The starting design was a 63-residue minibinder that lay with its first strand paired along a strand of the chemotaxis protein CheX from Azovibrio restrictus. Its structure and every outcome below came from prediction, and no binding was measured.

Target sequence: MTAPTPIKKALKPADVEVFAETIGHYFERITGEKALVRTAYLLETEAPPQDDFNGMIIVHGSYQGSVCFAAPRGLLTHVLMRMGQQEYSDADHLDIVGEIANTLAGRARRVLGEGLEITPPHTYTRAGRALPSPASGTPLVIPFTWQIYAAVLVVHLDVLG

Starting design: MKKKIKHLYAINESPSSGGNPRYKVQMIDVEDVDDPDDIDFSGFDLSEEAKEDVKEVFRRLSR

Modelled complex:
Amino acid sequence: MTAPTPIKKALKPADVEVFAETIGHYFERITGEKALVRTAYLLETEAPPQDDFNGMIIVHGSYQGSVCFAAPRGLLTHVLMRMGQQEYSDADHLDIVGEIANTLAGRARRVLGEGLEITPPHTYTRAGRALPSPASGTPLVIPFTWQIYAAVLVVHLDVLG
Amino acid sequence: MKKKIKHLYAINESPSSGGNPRYKVQMIDVEDVDDPDDIDFSGFDLSEEAKEDVKEVFRRLSR
Repeated sequence: MTAPTPIKKALKPADVEVFAETIGHYFERITGEKALVRTAYLLETEAPPQDDFNGMIIVHGSYQGSVCFAAPRGLLTHVLMRMGQQEYSDADHLDIVGEIANTLAGRARRVLGEGLEITPPHTYTRAGRALPSPASGTPLVIPFTWQIYAAVLVVHLDVLG
Repeated sequence: MKKKIKHLYAINESPSSGGNPRYKVQMIDVEDVDDPDDIDFSGFDLSEEAKEDVKEVFRRLSR
């Protein structure tokens, strides 16, 4: 009898490539312009970044953890405009930040594994709070830019063995 | 004082020809680096703009 041991290790460059591709392709498909993804980092000693609006997806199954998309209001307003929205309430911003988070997490399933389940997004503003992430490892932070805006995807996953 | 980061990933994107983007990602160990100008980019095929983006992330996280 051998219990599988969760192994918390740095995501491989190939895993990061999949997330970078997912971010760039998503923005290209919905707006006609790719996001620029130039770096990522493993954040050792502080809470992951957040922004004006945040969409957090809890992940379970083959992995446990979370994926969070955080973006400034300006980015999200611009995306809403590109999608034909005529109203730009805080609720509209929360809806779109959650929709983007859900799409990015779902498309990254190659990295996350086929036995993976994602939850509906938990969305919040700067005044709100993230859910506790079920992962205990080091989060991967992927900053990126689209047009003049900066945003981030935070991938915080333990691999369950 | 412990560093906020020990590993950076540098990401070099090539133009896509209608298929998969050509991303090349390399991990850079920065545990023993204090000055962003000392980051060892040897062996990495990065533009100067990409190198500066990596250094800027390192600067922000090193404060």

Binder H7, Y9 and I11 made backbone hydrogen bonds with target L42, A40 and R38, respectively. On one side of this pairing, the binder's second strand rested against the target helix bearing V16, E17 and A20. On the other, a binder helix covered target R38, T39 and Y41. This design was the first template, the best design so far, against which each step was judged.

The first step, I5->L, altered a binder loop residue that packed against target Y41 and L43. Predicted binding was about the same. The leucine found no steady partner, and neighboring K4 lost its hold on target E44 and E46, so these loop contacts appeared dispensable in this setting. The template stayed as it was.

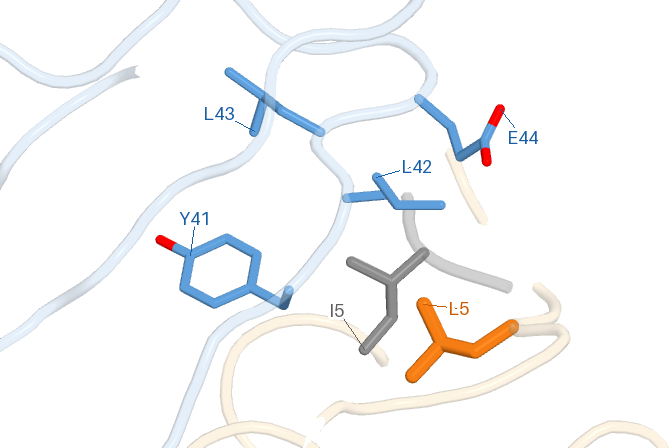
I5->L beside target Y41, L43 and E44, with the old side chain in gray, the new one in orange and target residues in blue. Each close-up shows one of several predicted models, with close polar atoms joined by dashes; the text goes by what most predictions agree on, which may be fewer bonds.

E49->D shortened a side chain of the binder helix that formed a salt bridge with target R38. It made little difference to predicted binding and was not kept. The aspartate scarcely reached R38, but binder D53 also paired with that arginine and may have been sufficient.

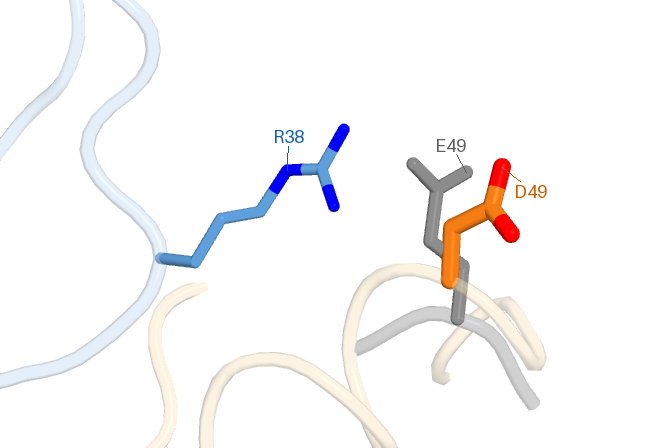
E49->D next to target R38.

Binder L8, on the first strand, lay against target Y41. With L8->H, predicted binding became weaker, and the leucine stayed. The histidine still touched Y41 and added a hydrogen bond to target T39, while binder E49 lost its salt bridge. Partly burying a polar ring may have cost more than the new bond returned.

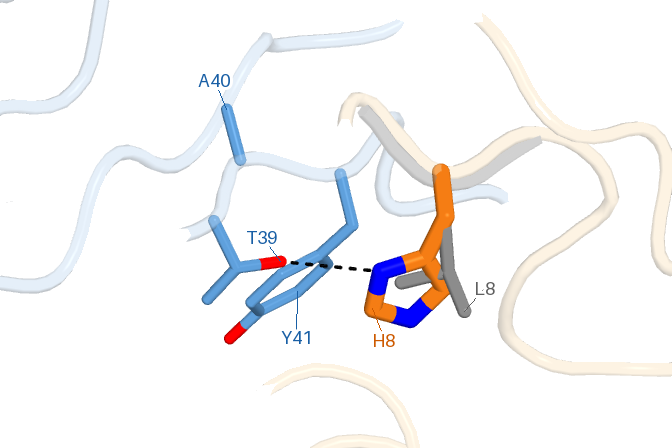
L8->H with target T39, A40 and Y41.

I11->T + L61->Y changed a strand residue that packed on target A20, V37, R38 and T39, and a helix residue that touched target Y41. Predicted binding held level, and neither substitution was retained. The threonine hydrogen-bonded to the backbone of target V37 and R38, and the tyrosine bonded to Y41 and reached target L43 and E46. These gains may have been offset by lost packing at position 11 and by the loss of binder E49's salt bridge and V57's contact with T39.

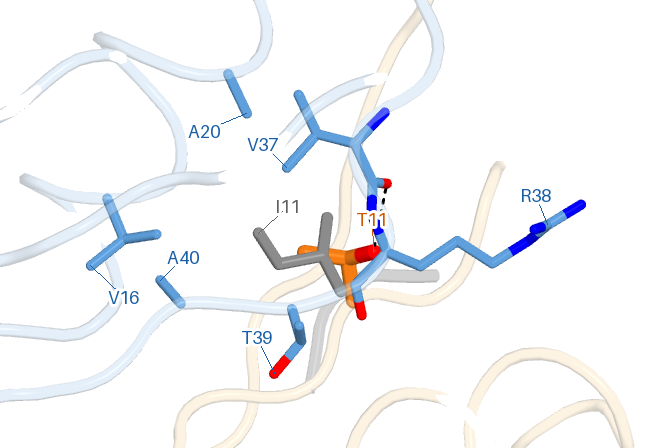
I11->T among target V16, A20 and V37 to A40.

In the binder helix, V57 packed against target T39 and Y41. After V57->T, predicted binding was much stronger, and this design became the template. Threonine has nearly the shape of valine, with a hydroxyl in place of a methyl group. It kept both packing partners and added a hydrogen bond to T39, so it probably satisfied a polar group on the target without disturbing the fit. Binder V25 lost a backbone hydrogen bond to target E17, which did not prevent the gain.

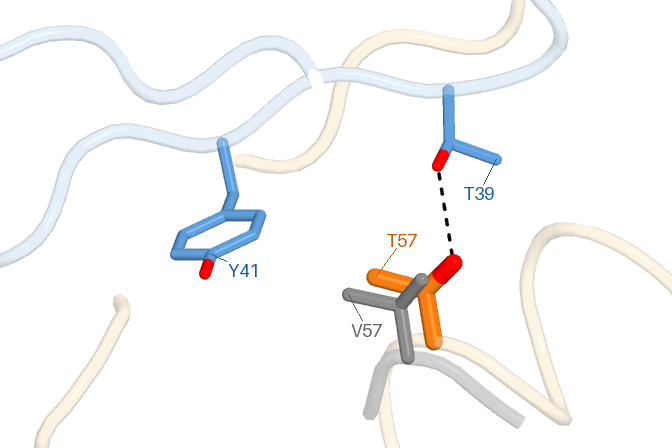
V57->T against target T39 and Y41.

K3->R + I5->L involved the binder's opening loop, where K3 only grazed target E44 and T45 and I5 now packed on target Y41. Predicted binding was far weaker, and the pair was discarded. The arginine formed a salt bridge with target E46, while K4 lost its contacts with E44 and E46 and the leucine had no steady partner. Similar losses had been harmless with I5->L alone on the earlier template, so they did not explain the drop, and neither substitution could be singled out.

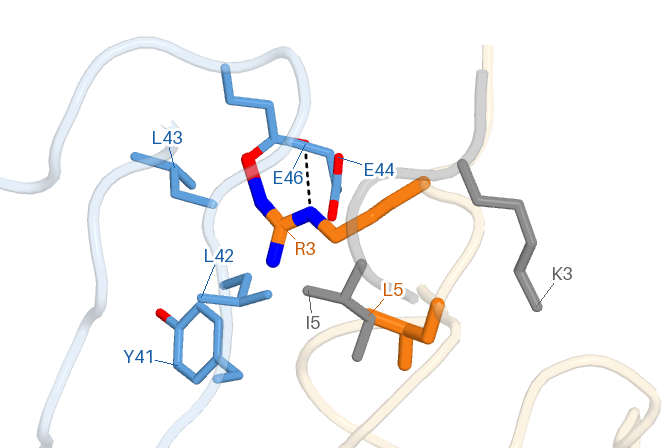
K3->R + I5->L near target Y41 to E44 and E46.

Y9->F + V25->A came next. Binder Y9 packed among target V16, A40, L42 and L140 and hydrogen-bonded to the backbone of target L11, while V25, on the second strand, touched target P13, V16 and E17. The pair gave stronger predicted binding and joined T57 in the template. The phenylalanine gave up the bond to L11 but kept the packing and added P13. The alanine kept the valine's partners and restored the backbone bond to E17, and binder I11 now reached V16. Trimming both side chains may have let the strands settle against this nonpolar patch, although the credit could not be divided.

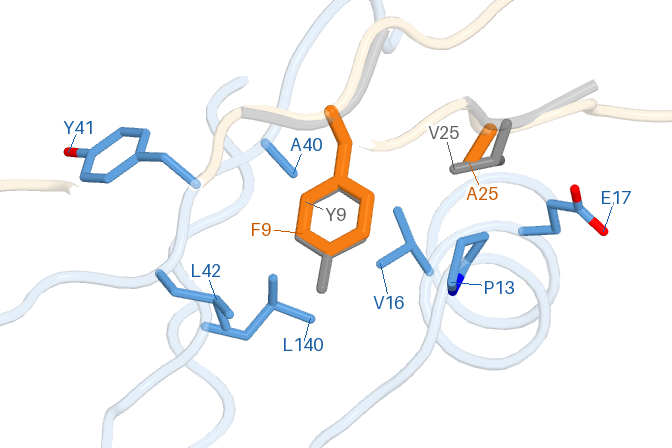
Y9->F + V25->A with target P13, V16, E17, A40, L42 and L140.

Also on the second strand, Y23 leaned on target A20 and E21, and K24 hardly met target E17. Y23->L + K24->V left predicted binding essentially unchanged and was not adopted. The leucine covered the same residues and made a backbone hydrogen bond to E21, while the valine remained marginal. An aromatic ring seemed unnecessary at position 23.

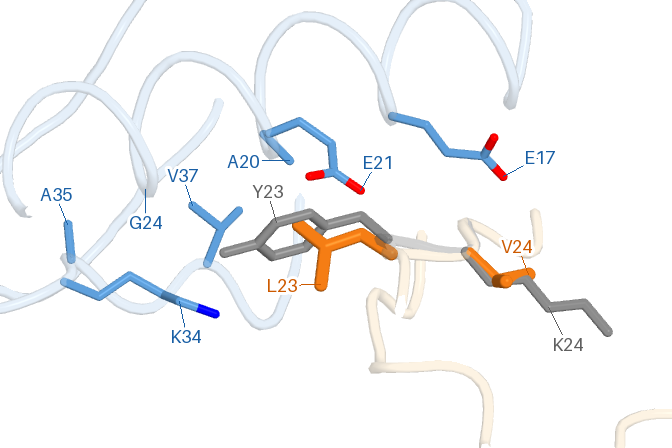
Y23->L + K24->V beside target E17, A20 and E21.

I5->E + F9->L replaced the loop residue resting on target Y41 and the ring lodged among target P13, V16, A40, L42 and L140. Predicted binding turned out much weaker, so the template stood. The leucine reached only P13 and A40. The glutamate left Y41 and just brushed target E44, and binder K4 and K6 lost contacts with the target's acidic loop. New contacts from binder V54 and R60 did not make up the difference. An underfilled pocket and repulsion between like charges were both plausible causes.

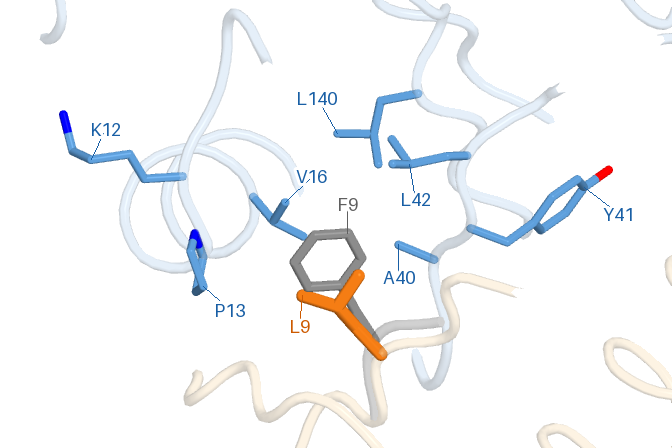
F9->L with target P13, V16, A40, L42 and L140.

K3->P was then made alone, at a lysine that only skimmed target E44 and T45. There was no appreciable change in predicted binding, and the lysine was kept. The proline was equally peripheral, and binder I5 picked up target L43. Position 3 apparently needed neither a positive charge nor a flexible backbone.

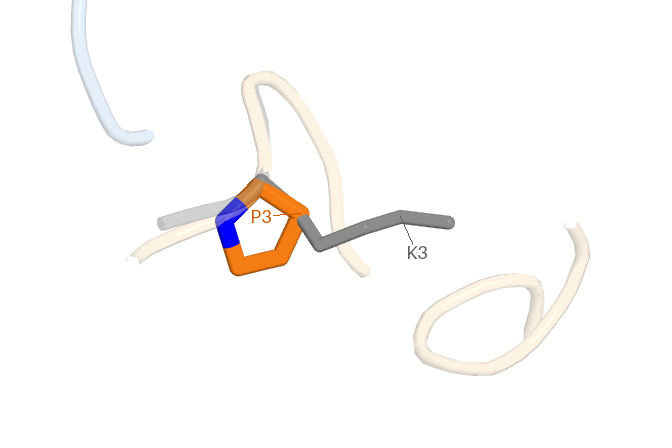
K3->P, with no target residue close enough to be drawn.

K3->P + I5->V combined that proline with a shorter replacement for the isoleucine on target Y41. Predicted binding again matched that of the template, which stayed in place. The proline remained at the margin and the valine still packed on Y41, suggesting that a smaller branched side chain could serve there.

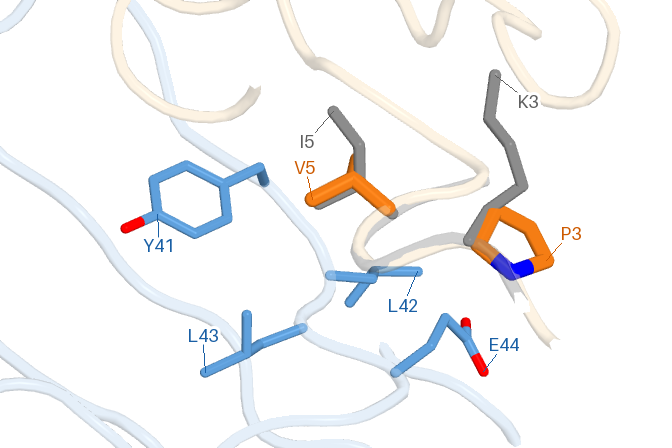
K3->P + I5->V near target Y41, L42, L43 and E44.

K4->H + D53->E altered binder residues that formed salt bridges, K4 with target E46 and D53 with target R38. K4 also made a backbone hydrogen bond with target E44. The result was far weaker predicted binding, and both were dropped. The histidine kept the backbone bond but exchanged the salt bridge for hydrogen bonds to target T45 and E46, while the glutamate still paired with R38. Losing the lysine's charge or straining the longer acid might have mattered, but the contacts gave no clear answer, since K4's salt bridge had vanished without penalty in the first step.

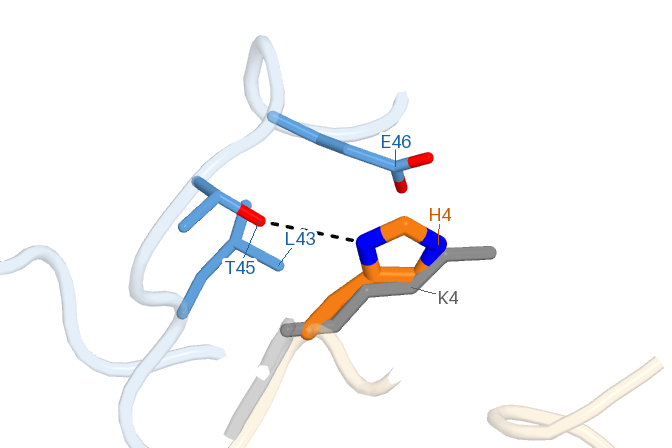
K4->H beside target L43, T45 and E46.

In I5->V + E13->A, the isoleucine on target Y41 was shortened along with a first-strand glutamate that paired with target K34. Predicted binding was neither stronger nor weaker to any clear degree, and the template was unchanged. The valine held on to Y41, whereas the alanine made no lasting contact. The salt bridge probably contributed little, as is common for ion pairs at an interface's edge.

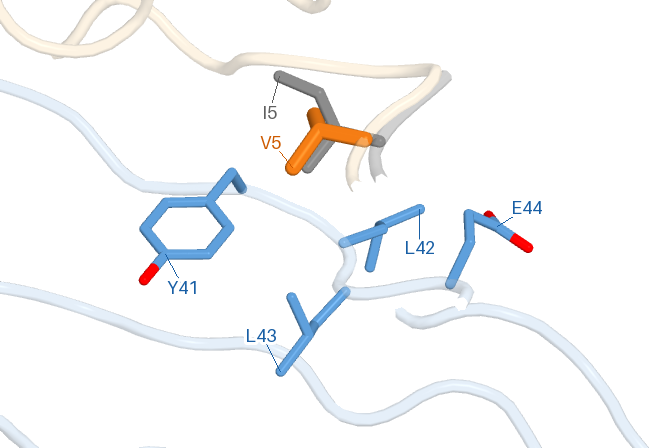
I5->V with target Y41, L42, L43 and E44.

L8->F + F9->Q changed adjacent strand residues, the first lying on target Y41 and the second in the pocket that included target L42 and L140. Predicted binding became much weaker, and the pair was set aside. F8 still touched Y41, but the glutamine reached only target P13, V16 and A40, and binder T57 lost its hydrogen bond to target T39. A polar amide likely suited the nonpolar pocket poorly, though the bulkier residue at position 8 could also have disturbed T57.

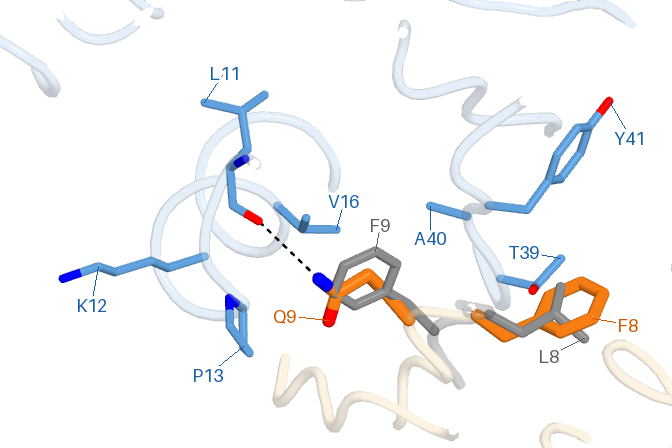
L8->F + F9->Q among target P13, V16, T39, A40 and Y41.

I5->M + F9->W placed a flexible side chain at the loop's contact with target Y41 and a larger ring in the pocket between target V16 and L42. This design was also far weaker in predicted binding and was not carried forward. The methionine kept Y41. The tryptophan touched target A40, Y41, L42 and L140 but lost P13 and V16, and binder L8 came away from Y41. The ring may have been too large to sit as phenylalanine did, although a part for the methionine could not be excluded.

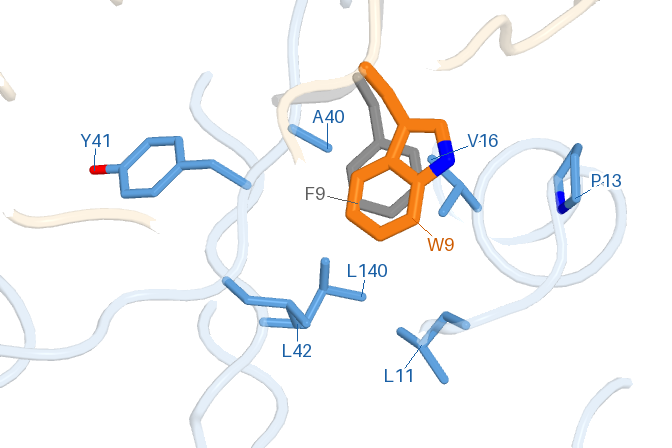
F9->W with target P13, V16, A40, Y41, L42 and L140.

I11->V removed a carbon from a binder side chain that packed on target V16, V37, R38 and T39. Predicted binding stayed much as it was, and the isoleucine remained. The valine lost V16 but kept the other partners and the backbone bond to R38, which suggested that the extra reach mattered little.

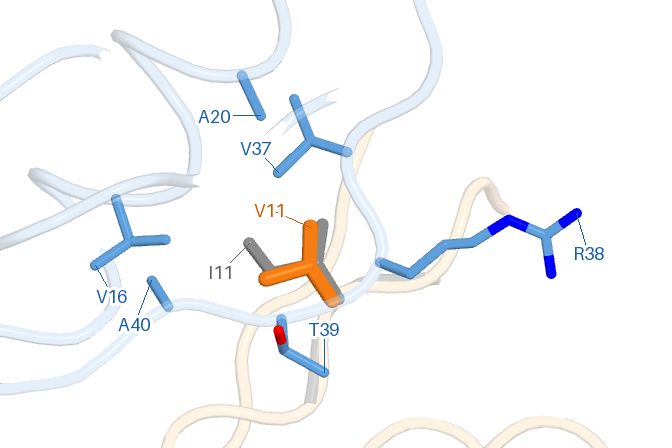
I11->V beside target V16, V37, R38 and T39.

The best design overall carried Y9->F + V25->A + V57->T, and its predicted binding was much stronger than that of the starting design.

Final design: MKKKIKHLFAINESPSSGGNPRYKAQMIDVEDVDDPDDIDFSGFDLSEEAKEDVKETFRRLSR

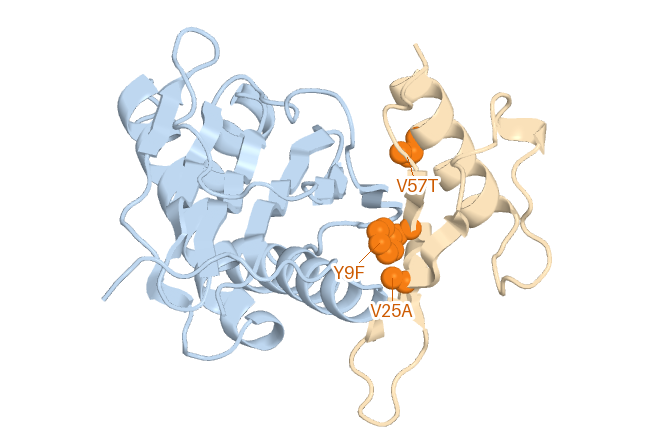
The final complex, with the target in pale blue, the binder in pale orange and the side chains that differ from the start as orange spheres.

The predictions favored a binder that paired its backbone with target R38, A40 and L42 through positions 11, 9 and 7, and packed closely on both sides of that strand. They favored threonine at binder position 57, hydrogen-bonded to target T39, and phenylalanine at 9, in the pocket of target P13, V16, A40, L42 and L140, together with a small alanine at 25. Leucine at 8 and isoleucine or valine at 5 suited target Y41, and isoleucine or valine served at 11. The salt bridges from binder E13 and E49 and the ring at 23 appeared optional.

The predictions argued against histidine at 8. They also disfavored leucine, glutamine or tryptophan at 9, though each was seen only alongside another substitution, and the pairs K3->R + I5->L and K4->H + D53->E, which left binder K4 and D53 as the safer choices opposite target E46 and R38. An added hydrogen bond was no guarantee of stronger predicted binding, and the one that helped came from a side chain that preserved the existing shape.